Designing a minibinder against an HNH nuclease domain protein

The target is an HNH nuclease domain-containing protein from Leifsonia xyli, possibly just one domain of it: MIPATVKKAVLTRDGGVCVLASFGCLGEATACDHRIGRGMGGGRGLDVPVNLVAACVLCNGLKEDDTQFQRECARRGLKIRRTQTTTQDLENAARIPVQYPDGTWWTLTGTTKRPLRADEANTLITRHGLDQNRRKAS

The starting design is a minibinder of 66 residues: QFYPKVSRSNLDRIIKAIEKKFKSPAEFEEFMASFNERKKDAPDDPEEQLRILQELIREVLRKEKQ

Predicted starting complex, target first:
Amino acid sequence: MIPATVKKAVLTRDGGVCVLASFGCLGEATACDHRIGRGMGGGRGLDVPVNLVAACVLCNGLKEDDTQFQRECARRGLKIRRTQTTTQDLENAARIPVQYPDGTWWTLTGTTKRPLRADEANTLITRHGLDQNRRKAS
Amino acid sequence: QFYPKVSRSNLDRIIKAIEKKFKSPAEFEEFMASFNERKKDAPDDPEEQLRILQELIREVLRKEKQ
């Protein structure tokens, strides 16, 4: 369970609005969604604001179940492959930007976020995609 | 972000995804019965059916808050 203080900070940072913004989005965020998923029996170090975005229950559920939406989220920095360590995972969450529903790009610095130009964001997403593809191919 | 057109496939994907969120198959069946009943009085249009689905989900969420 994500601590209430962490959830409040994430919802405040994201303006109380669902960041996932699927075709079925309810608008209002009532939950937190993990960018890097927790593994079986581990991953409590991933319940921190840099790895979380505000989400509505419908978009959160769609991301958990729907492969097509998962791929859309990955292109927006909202789904990141887990590595061997939480330290590397959190470094990746801080490095890889998120595209918000209005199309703007931001790096998550914890309970705050910093805007990023689209060309710089695209470079980082492309580099991240190559890292994920390399791991899959090996 | 706004999707310009909702398809029948999009609607099916949402329904599949929310089924797992219900506590039991019986609760999901009750939800689907309500959804199907409201669809009878609405155009056979995926966008309108999505609005009905969203409304019902919001109603369920409001009841859980109480």
């Amino acid at each position: 369970m994500i601590p209430a203080t962490v959830k409040k900070a994430v919802l405040t940072r994201d303006g109380g609005v669902c960041v996932l913004a699927s075709f079925g989005c309810l608008g209002e965020a009532t939950a937190c969604d993990h960018r890097i998923g927790r593994g079986m029996g581990g991953g409590r170090g991933l319940d921190v604001p840099v790895n979380l975005v505000a989400a509505c229950v419908l978009c959160n559920g769609l991301k958990e179940d729907d492969t097509q939406f998962q791929r859309e989220c990955a292109r927006r920095g909202l789904k990141i492959r887990r590595t061997q360590t939480t330290t590397q995972d959190l470094e990746n969450a801080a490095r890889i930007p998120v595209q918000y529903p209005d199309g703007t790009w931001w790096t998550l610095t914890g309970t705050t976020k910093r805007p990023l130009r689209a060309d710089e964001a695209n470079t980082l997403i492309t580099r991240h995609g190559l890292d994920q593809n390399r791991r899959k191919a090996s | 972000q706004f999707y310009p057109k909702v398809s029948r496939s999009n609607l099916d994907r949402i329904i599949k995804a929310i089924e797992k969120k219900f506590k039991s198959p019986a609760e999901f069946e009750e939800f689907m019965a309500s959804f199907n009943e409201r669809k009878k009085d609405a155009p056979d249009d995926p966008e309108e059916q999505l609005r009905i689905l969203q409304e019902l989900i919001r109603e369920v969420l409001r009841k859980e808050k109480q």

The site on the target combines a loop, including S22, F23, G24, C25 and L26, with a largely helical stretch carrying greasy V57, L58 and L62 and acidic E64, D65 and D66. The binder meets it with helices 1 and 3 and its N-terminal loop. All structures and effects on binding here are a prediction model's informed guesses, and none has been measured. Each round mutates the template, the best design so far, and is compared with it.

1. What does I14L, in helix 1, do? Predicted binding is unchanged, and the template stays. The binder's I14 rests on target F23 and L58. Leucine, the same size but branched differently, keeps both and reaches target L62. Meanwhile the binder's I18 gains target L58, and its R13 stops packing against target F23 and D66, so gains and losses may cancel.

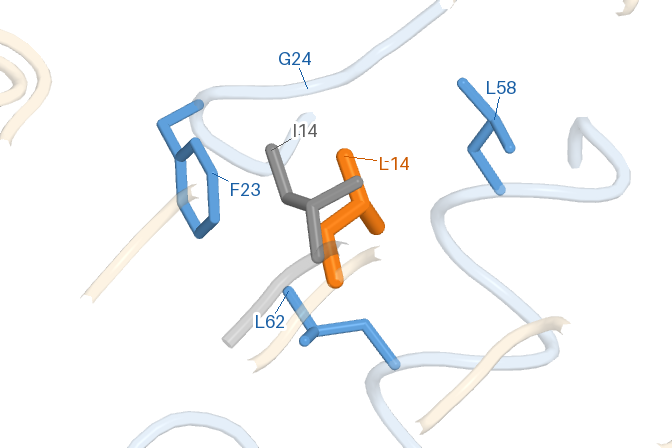
I14L beside target F23, G24, L58 and L62, with the old side chain gray, the new one orange and target residues blue. The close-ups each come from a single predicted structure, whose polar contacts are dashed; the discussion ignores those that don't recur across predictions.

2. How does Q1F+K16N+K20M fare? The design is less likely to bind, by the model, and is dropped. The binder's Q1 only grazes target P101 and G103, and its K16 grazes D65, while K20 forms a salt bridge with target D65. None of the replacements holds a steady contact. Removing two positive charges near an acidic patch could matter, but the three mutations cannot be judged separately.

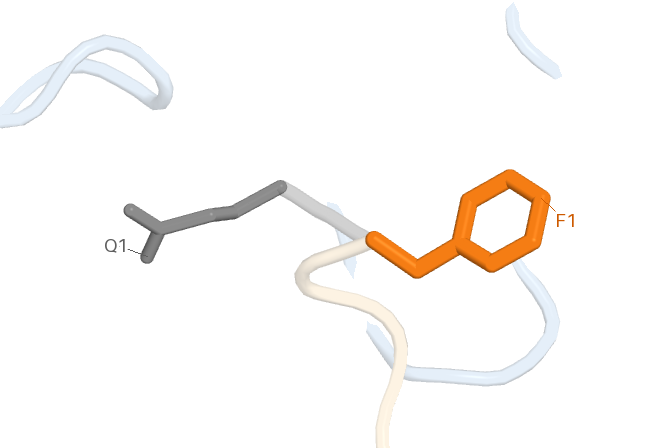
Q1F, with the old binder laid onto the new pose and no target residue near enough to draw.

3. What about A17V+L50Y+R58K, spanning both helices? This set is expected to hurt badly and is not kept. V17 adds target L58 and G61 to alanine's contact with L62. Y50 stays on target G24 and hydrogen-bonds to the C25 backbone. The binder's K58 still lies against target L26 but lacks arginine's hydrogen bond to that backbone. Elsewhere some packing is gained, but the binder's R13 loses its bond to target Q68, and its K21 loses target N60 and E64. The lost polar links may outweigh the gains, though no single culprit emerges.

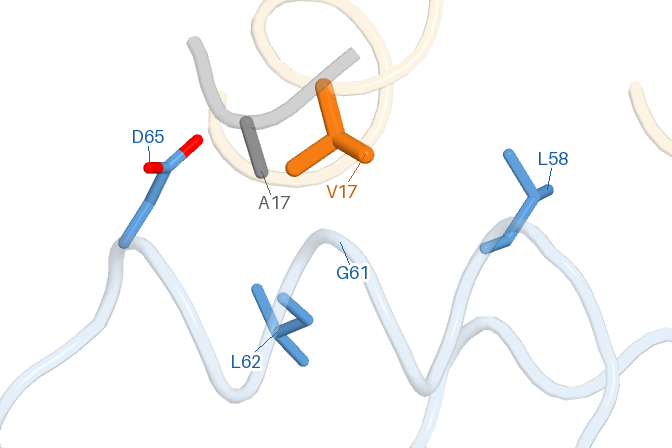
A17V with target L58, G61, L62 and D65.

4. Now try I14L+K16R+A17V, all in helix 1: what happens? Predicted binding is improved, and this becomes the template. L14 keeps target F23 and L58, R16 has no steady partner, and V17 covers target G61 as well as L62. The binder's I57 picks up target L26, while its R13 lets go of F23 and Q68. Glycine has no side chain, so valine plausibly fills space over G61 that alanine leaves open. Still, the credit belongs to the set, since only I14L has been tried alone, to no effect.

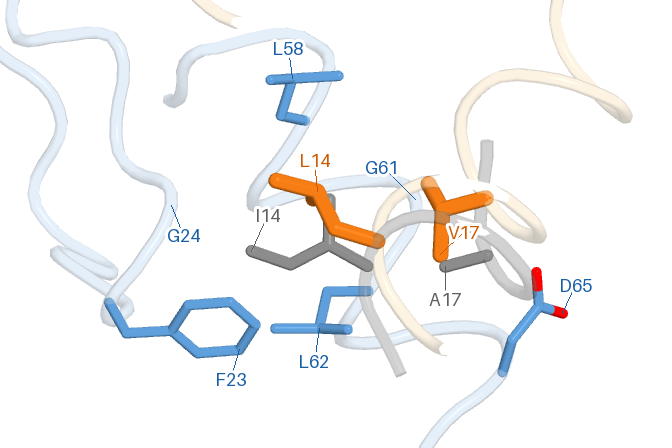
I14L and A17V among target F23, G24, L58, G61, L62 and D65.

5. What follows from L14F, an aromatic ring in helix 1? Predicted binding is sharply reduced, so leucine stays. The ring keeps target F23 and L58 and adds G24 and L62, but over in helix 3 the binder's L61 loses target V57. Perhaps a space that takes isoleucine or leucine is too tight for phenylalanine. Touching more residues need not mean fitting better.

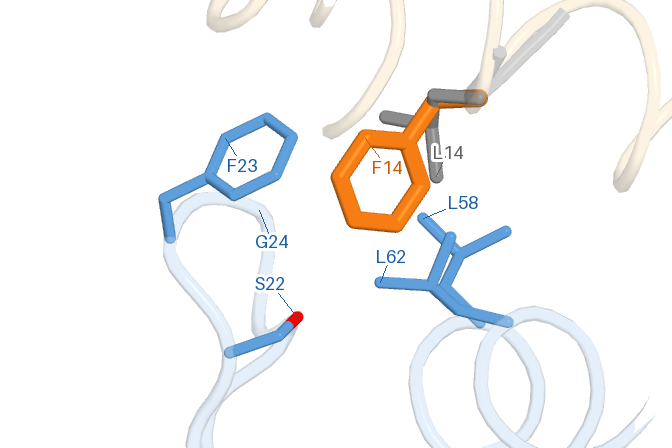
L14F with target S22, F23, G24, L58 and L62.

6. Does N10Q, one carbon longer, change anything? The design is about as likely to bind, by the model, and the template stands. Either amide lies against target F23, suggesting some freedom in length here. The binder's L50 gains target F23, and its L61 again loses V57, so that lost contact alone is unlikely to explain round 5.

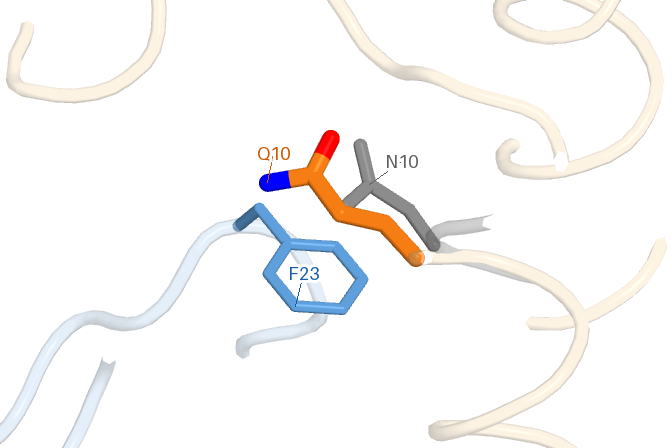
N10Q next to target F23.

7. How does helix 3 take L50Y+Q54L+I57V? The trio is expected to hurt a great deal and is discarded. The binder's Q54 hydrogen-bonds to the backbone of target G24 and C25 and packs against L26. Leucine cannot form those bonds and only brushes the loop. Y50 settles on target F23, which L50 merely skims, and the binder's smaller V57 retains target L26 and L58. Leaving the loop's backbone without its partner is a plausible cause, but L50Y also features in round 3's large drop and may contribute.

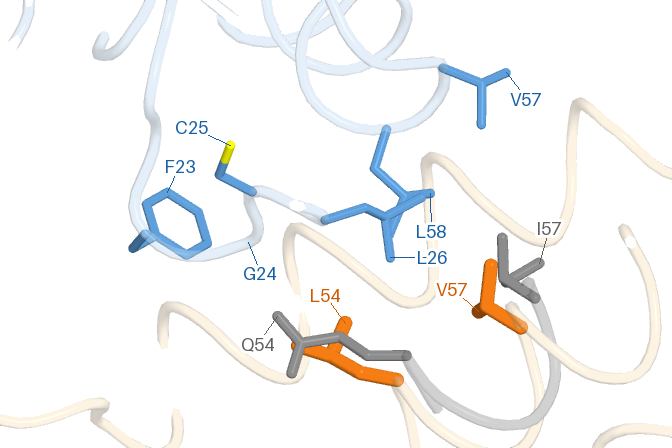
Q54L and I57V with target F23, G24, C25, L26, V57 and L58.

8. And I57T+R58Q+L61F, further along that helix? Predicted binding is reduced, leaving the template as it is. The binder's T57, smaller and more polar than isoleucine, keeps target L58 but loses L26. Its Q58 preserves both the packing and the backbone hydrogen bond at target L26, while F61 gives up leucine's contact with target V57. The binder's L14 also shifts from target L58 to G24. Poorer cover of the greasy surface may be responsible.

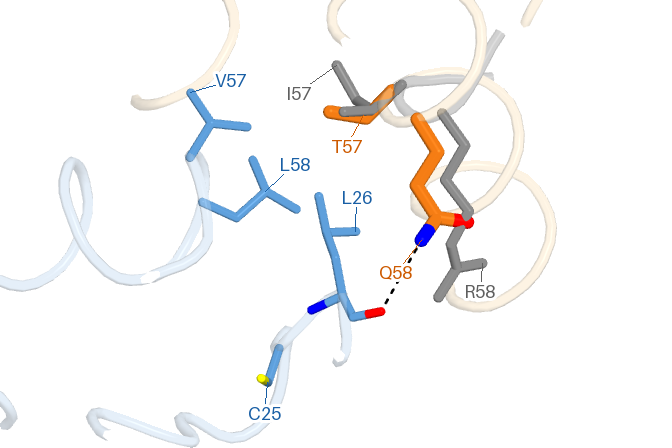
I57T and R58Q with target C25, L26, V57 and L58.

9. What comes of K20R, one basic residue for another? Predicted binding is essentially the same, so lysine remains. The binder's K20 packs against target D65 and forms a salt bridge with it, whereas arginine bridges to both E64 and D65. The extra pairing may be worth little because water competes for charges at the edge of an interface.

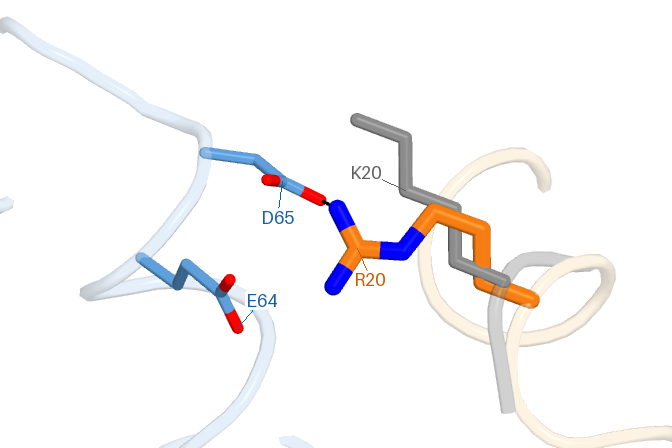
K20R facing target E64 and D65.

10. And the reverse swap, R13K, earlier in helix 1? This mutation is expected to help, and it joins the template. The binder's R13 has a salt bridge with target D66, and lysine keeps it while also packing against that residue. Its slimmer tip may sit more comfortably there than arginine's broad one. Because it is the only mutation, the gain can be assigned to it.

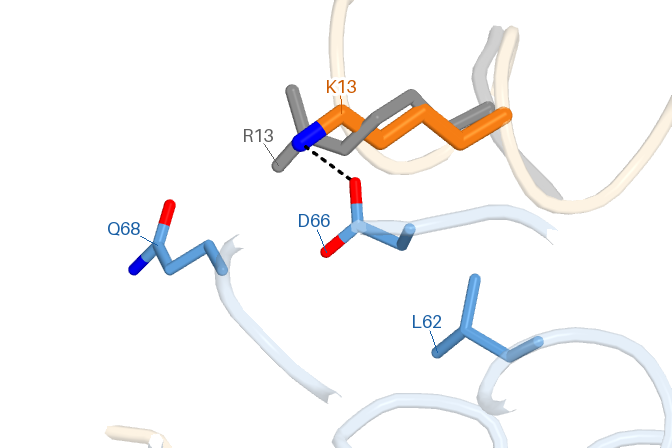
R13K with target L62, D66 and Q68.

11. Does K63R, near the end of helix 3, make a difference? Predicted binding is unchanged, and the mutation is not adopted. Neither side chain has a steady contact with the target, and the charge is the same, so there is little for the interface to respond to.

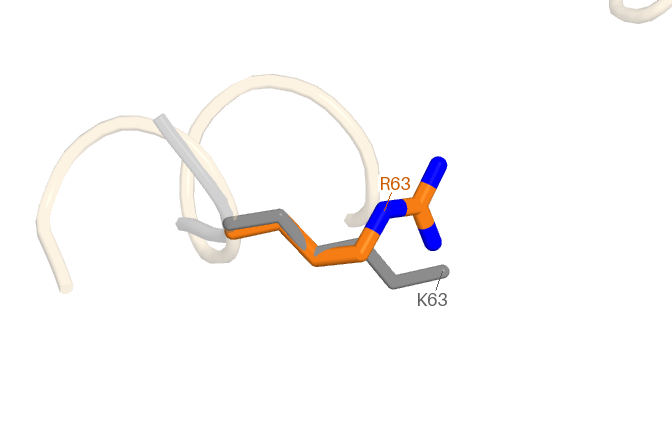
K63R, with no target residue close enough to show.

12. Where does Q1T+Y3F+R58F lead? The binder is less likely to bind, by the model, so the template holds. Position 1 has no steady partner either way. The binder's Y3 lies on target S22 and F23, but F3 only grazes A21. Its F58 still packs against target L26, yet cannot donate arginine's hydrogen bond to the backbone. Either loss could contribute, and this round cannot separate them.

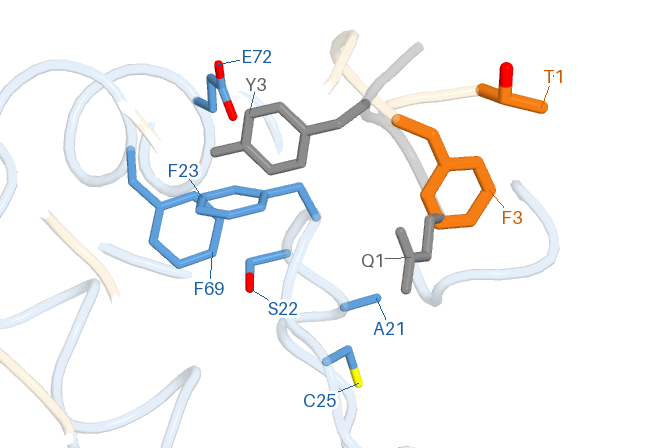
Y3F and Q1T with target A21, S22, F23, C25, F69 and E72.

13. What is the effect of Y3N+L14D+I18L? Predicted binding is greatly reduced, and the set is rejected. In the template, Y3 touches target S22 and F23, L14 sits among target F23, G24 and L58, and I18 also meets L58. The model cannot place the mutant reliably, so there are no new contacts to read. L14D is the natural suspect, since burying a charge among greasy groups is costly, but it is not tested alone.

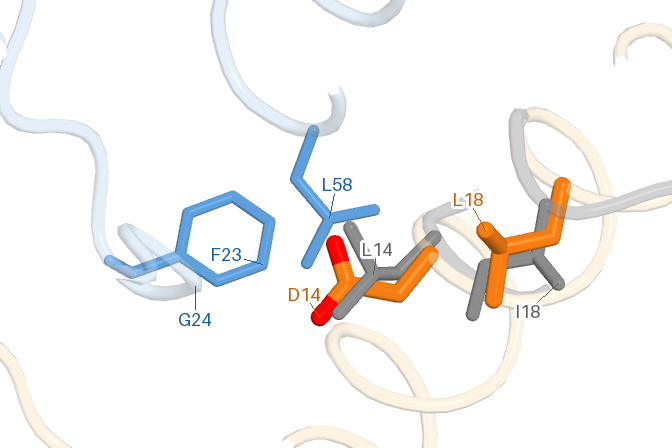
L14D and I18L with target F23, G24 and L58.

14. How about F2S, in the N-terminal loop? It is expected neither to help nor to hurt, and the template is retained. Neither the large ring nor the small polar serine engages the target steadily, which probably explains the tolerance.

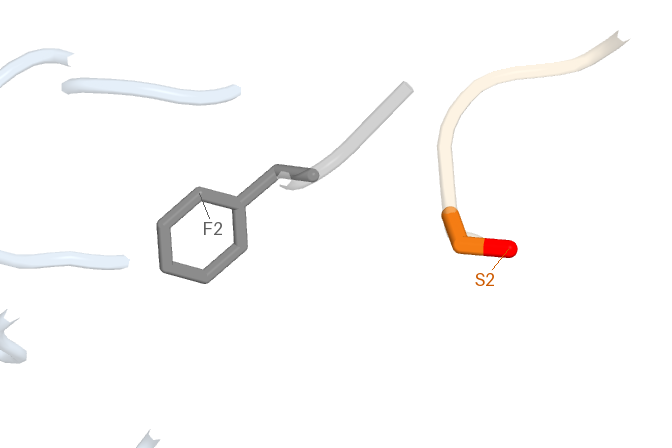
F2S, with the old binder overlaid on the new pose and no target residue within drawing range.

15. What happens with Q1D+K20E+K21L, which makes the binder more negative? Predicted binding stays about level, and the template does not change. D1, like Q1, has no steady partner, and L21 takes over lysine's packing against target V57. E20 replaces the salt bridge to target D65 with a nearby like charge. That would normally be unfavorable, so either the bridge matters little or the other mutations compensate. Its loss is therefore an uncertain explanation for round 2.

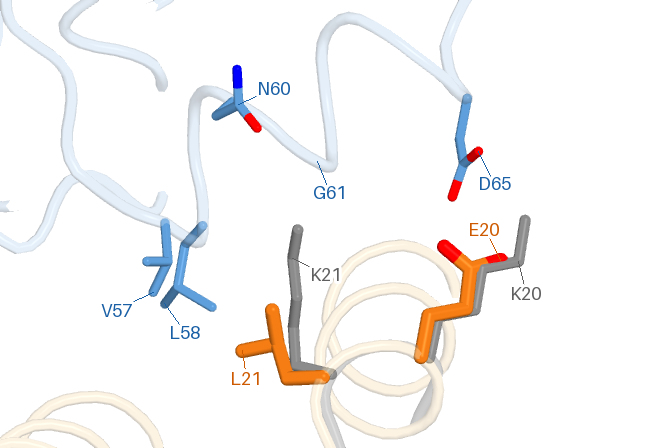
K21L and K20E with target V57, L58, N60, G61 and D65.

16. Does K21Q on its own matter? By the model, the design is no more or less likely to bind, and lysine stays. The binder's K21 rests on target V57, while glutamine only skims V57 and L58. Neither the charge nor that packing appears essential.

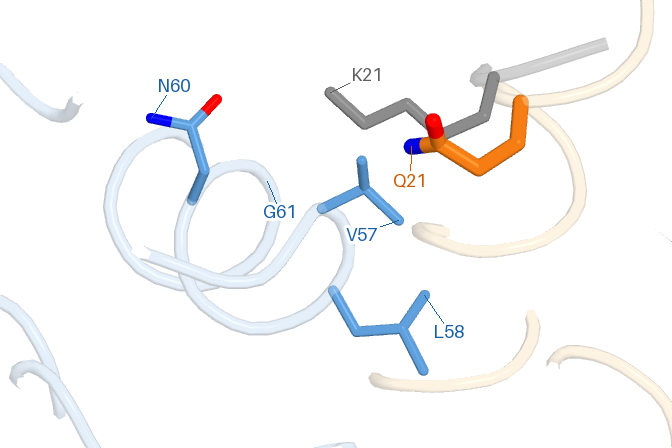
K21Q near target V57, L58, N60 and G61.

17. What does Y3A do in the N-terminal loop? Predicted binding is unchanged, and tyrosine is kept. Alanine gives up the packing against target S22 and F23, so that contact seems dispensable. This shifts suspicion toward R58F in round 12 and away from Y3N in round 13, without settling either case.

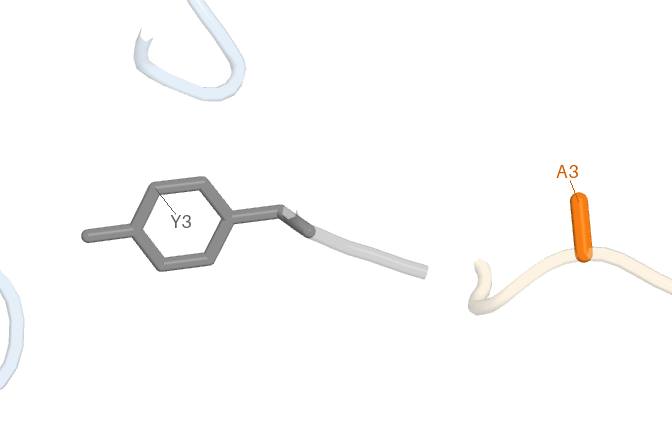
Y3A, with the old binder superposed on the new pose and no target residue near enough to appear.

The best design carries R13K+I14L+K16R+A17V, from rounds 4 and 10. It is more likely to bind than the starting design, by the model, and its interface is predicted with confidence: QFYPKVSRSNLDKLIRVIEKKFKSPAEFEEFMASFNERKKDAPDDPEEQLRILQELIREVLRKEKQ

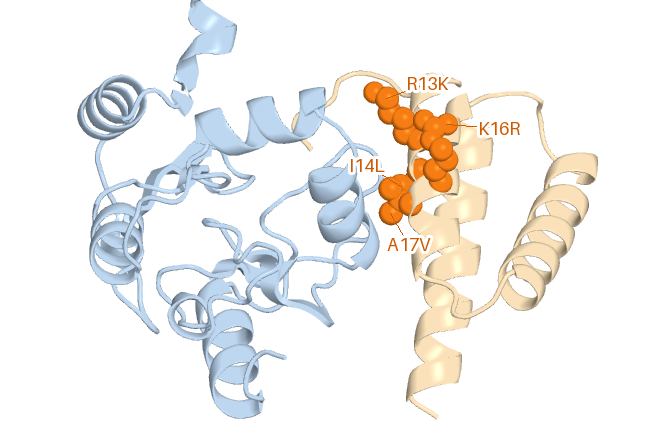
The whole final complex, with the target pale blue, the binder pale orange and side chains that differ from the start as orange spheres.

So what does this target want? The predictions favor modestly sized aliphatic side chains over its F23, L58, G61 and L62: leucine or isoleucine at binder position 14, alongside V17 and I18. They favor lysine over arginine at position 13, facing target D66. In helix 3 they favor keeping Q54 and R58, which hydrogen-bond to the target backbone from G24 to L26, with I57 on target L26 and L58 and L61 on target V57. That evidence is less direct, since those positions change only in combinations.

The predictions argue against phenylalanine at binder position 14, and more tentatively against aspartate there, tyrosine at 50 and the loss of hydrogen-bond donors at 54 or 58. Binder positions 2, 3, 10, 20, 21 and 63 tolerate some change, but offer no predicted gain from the substitutions tried.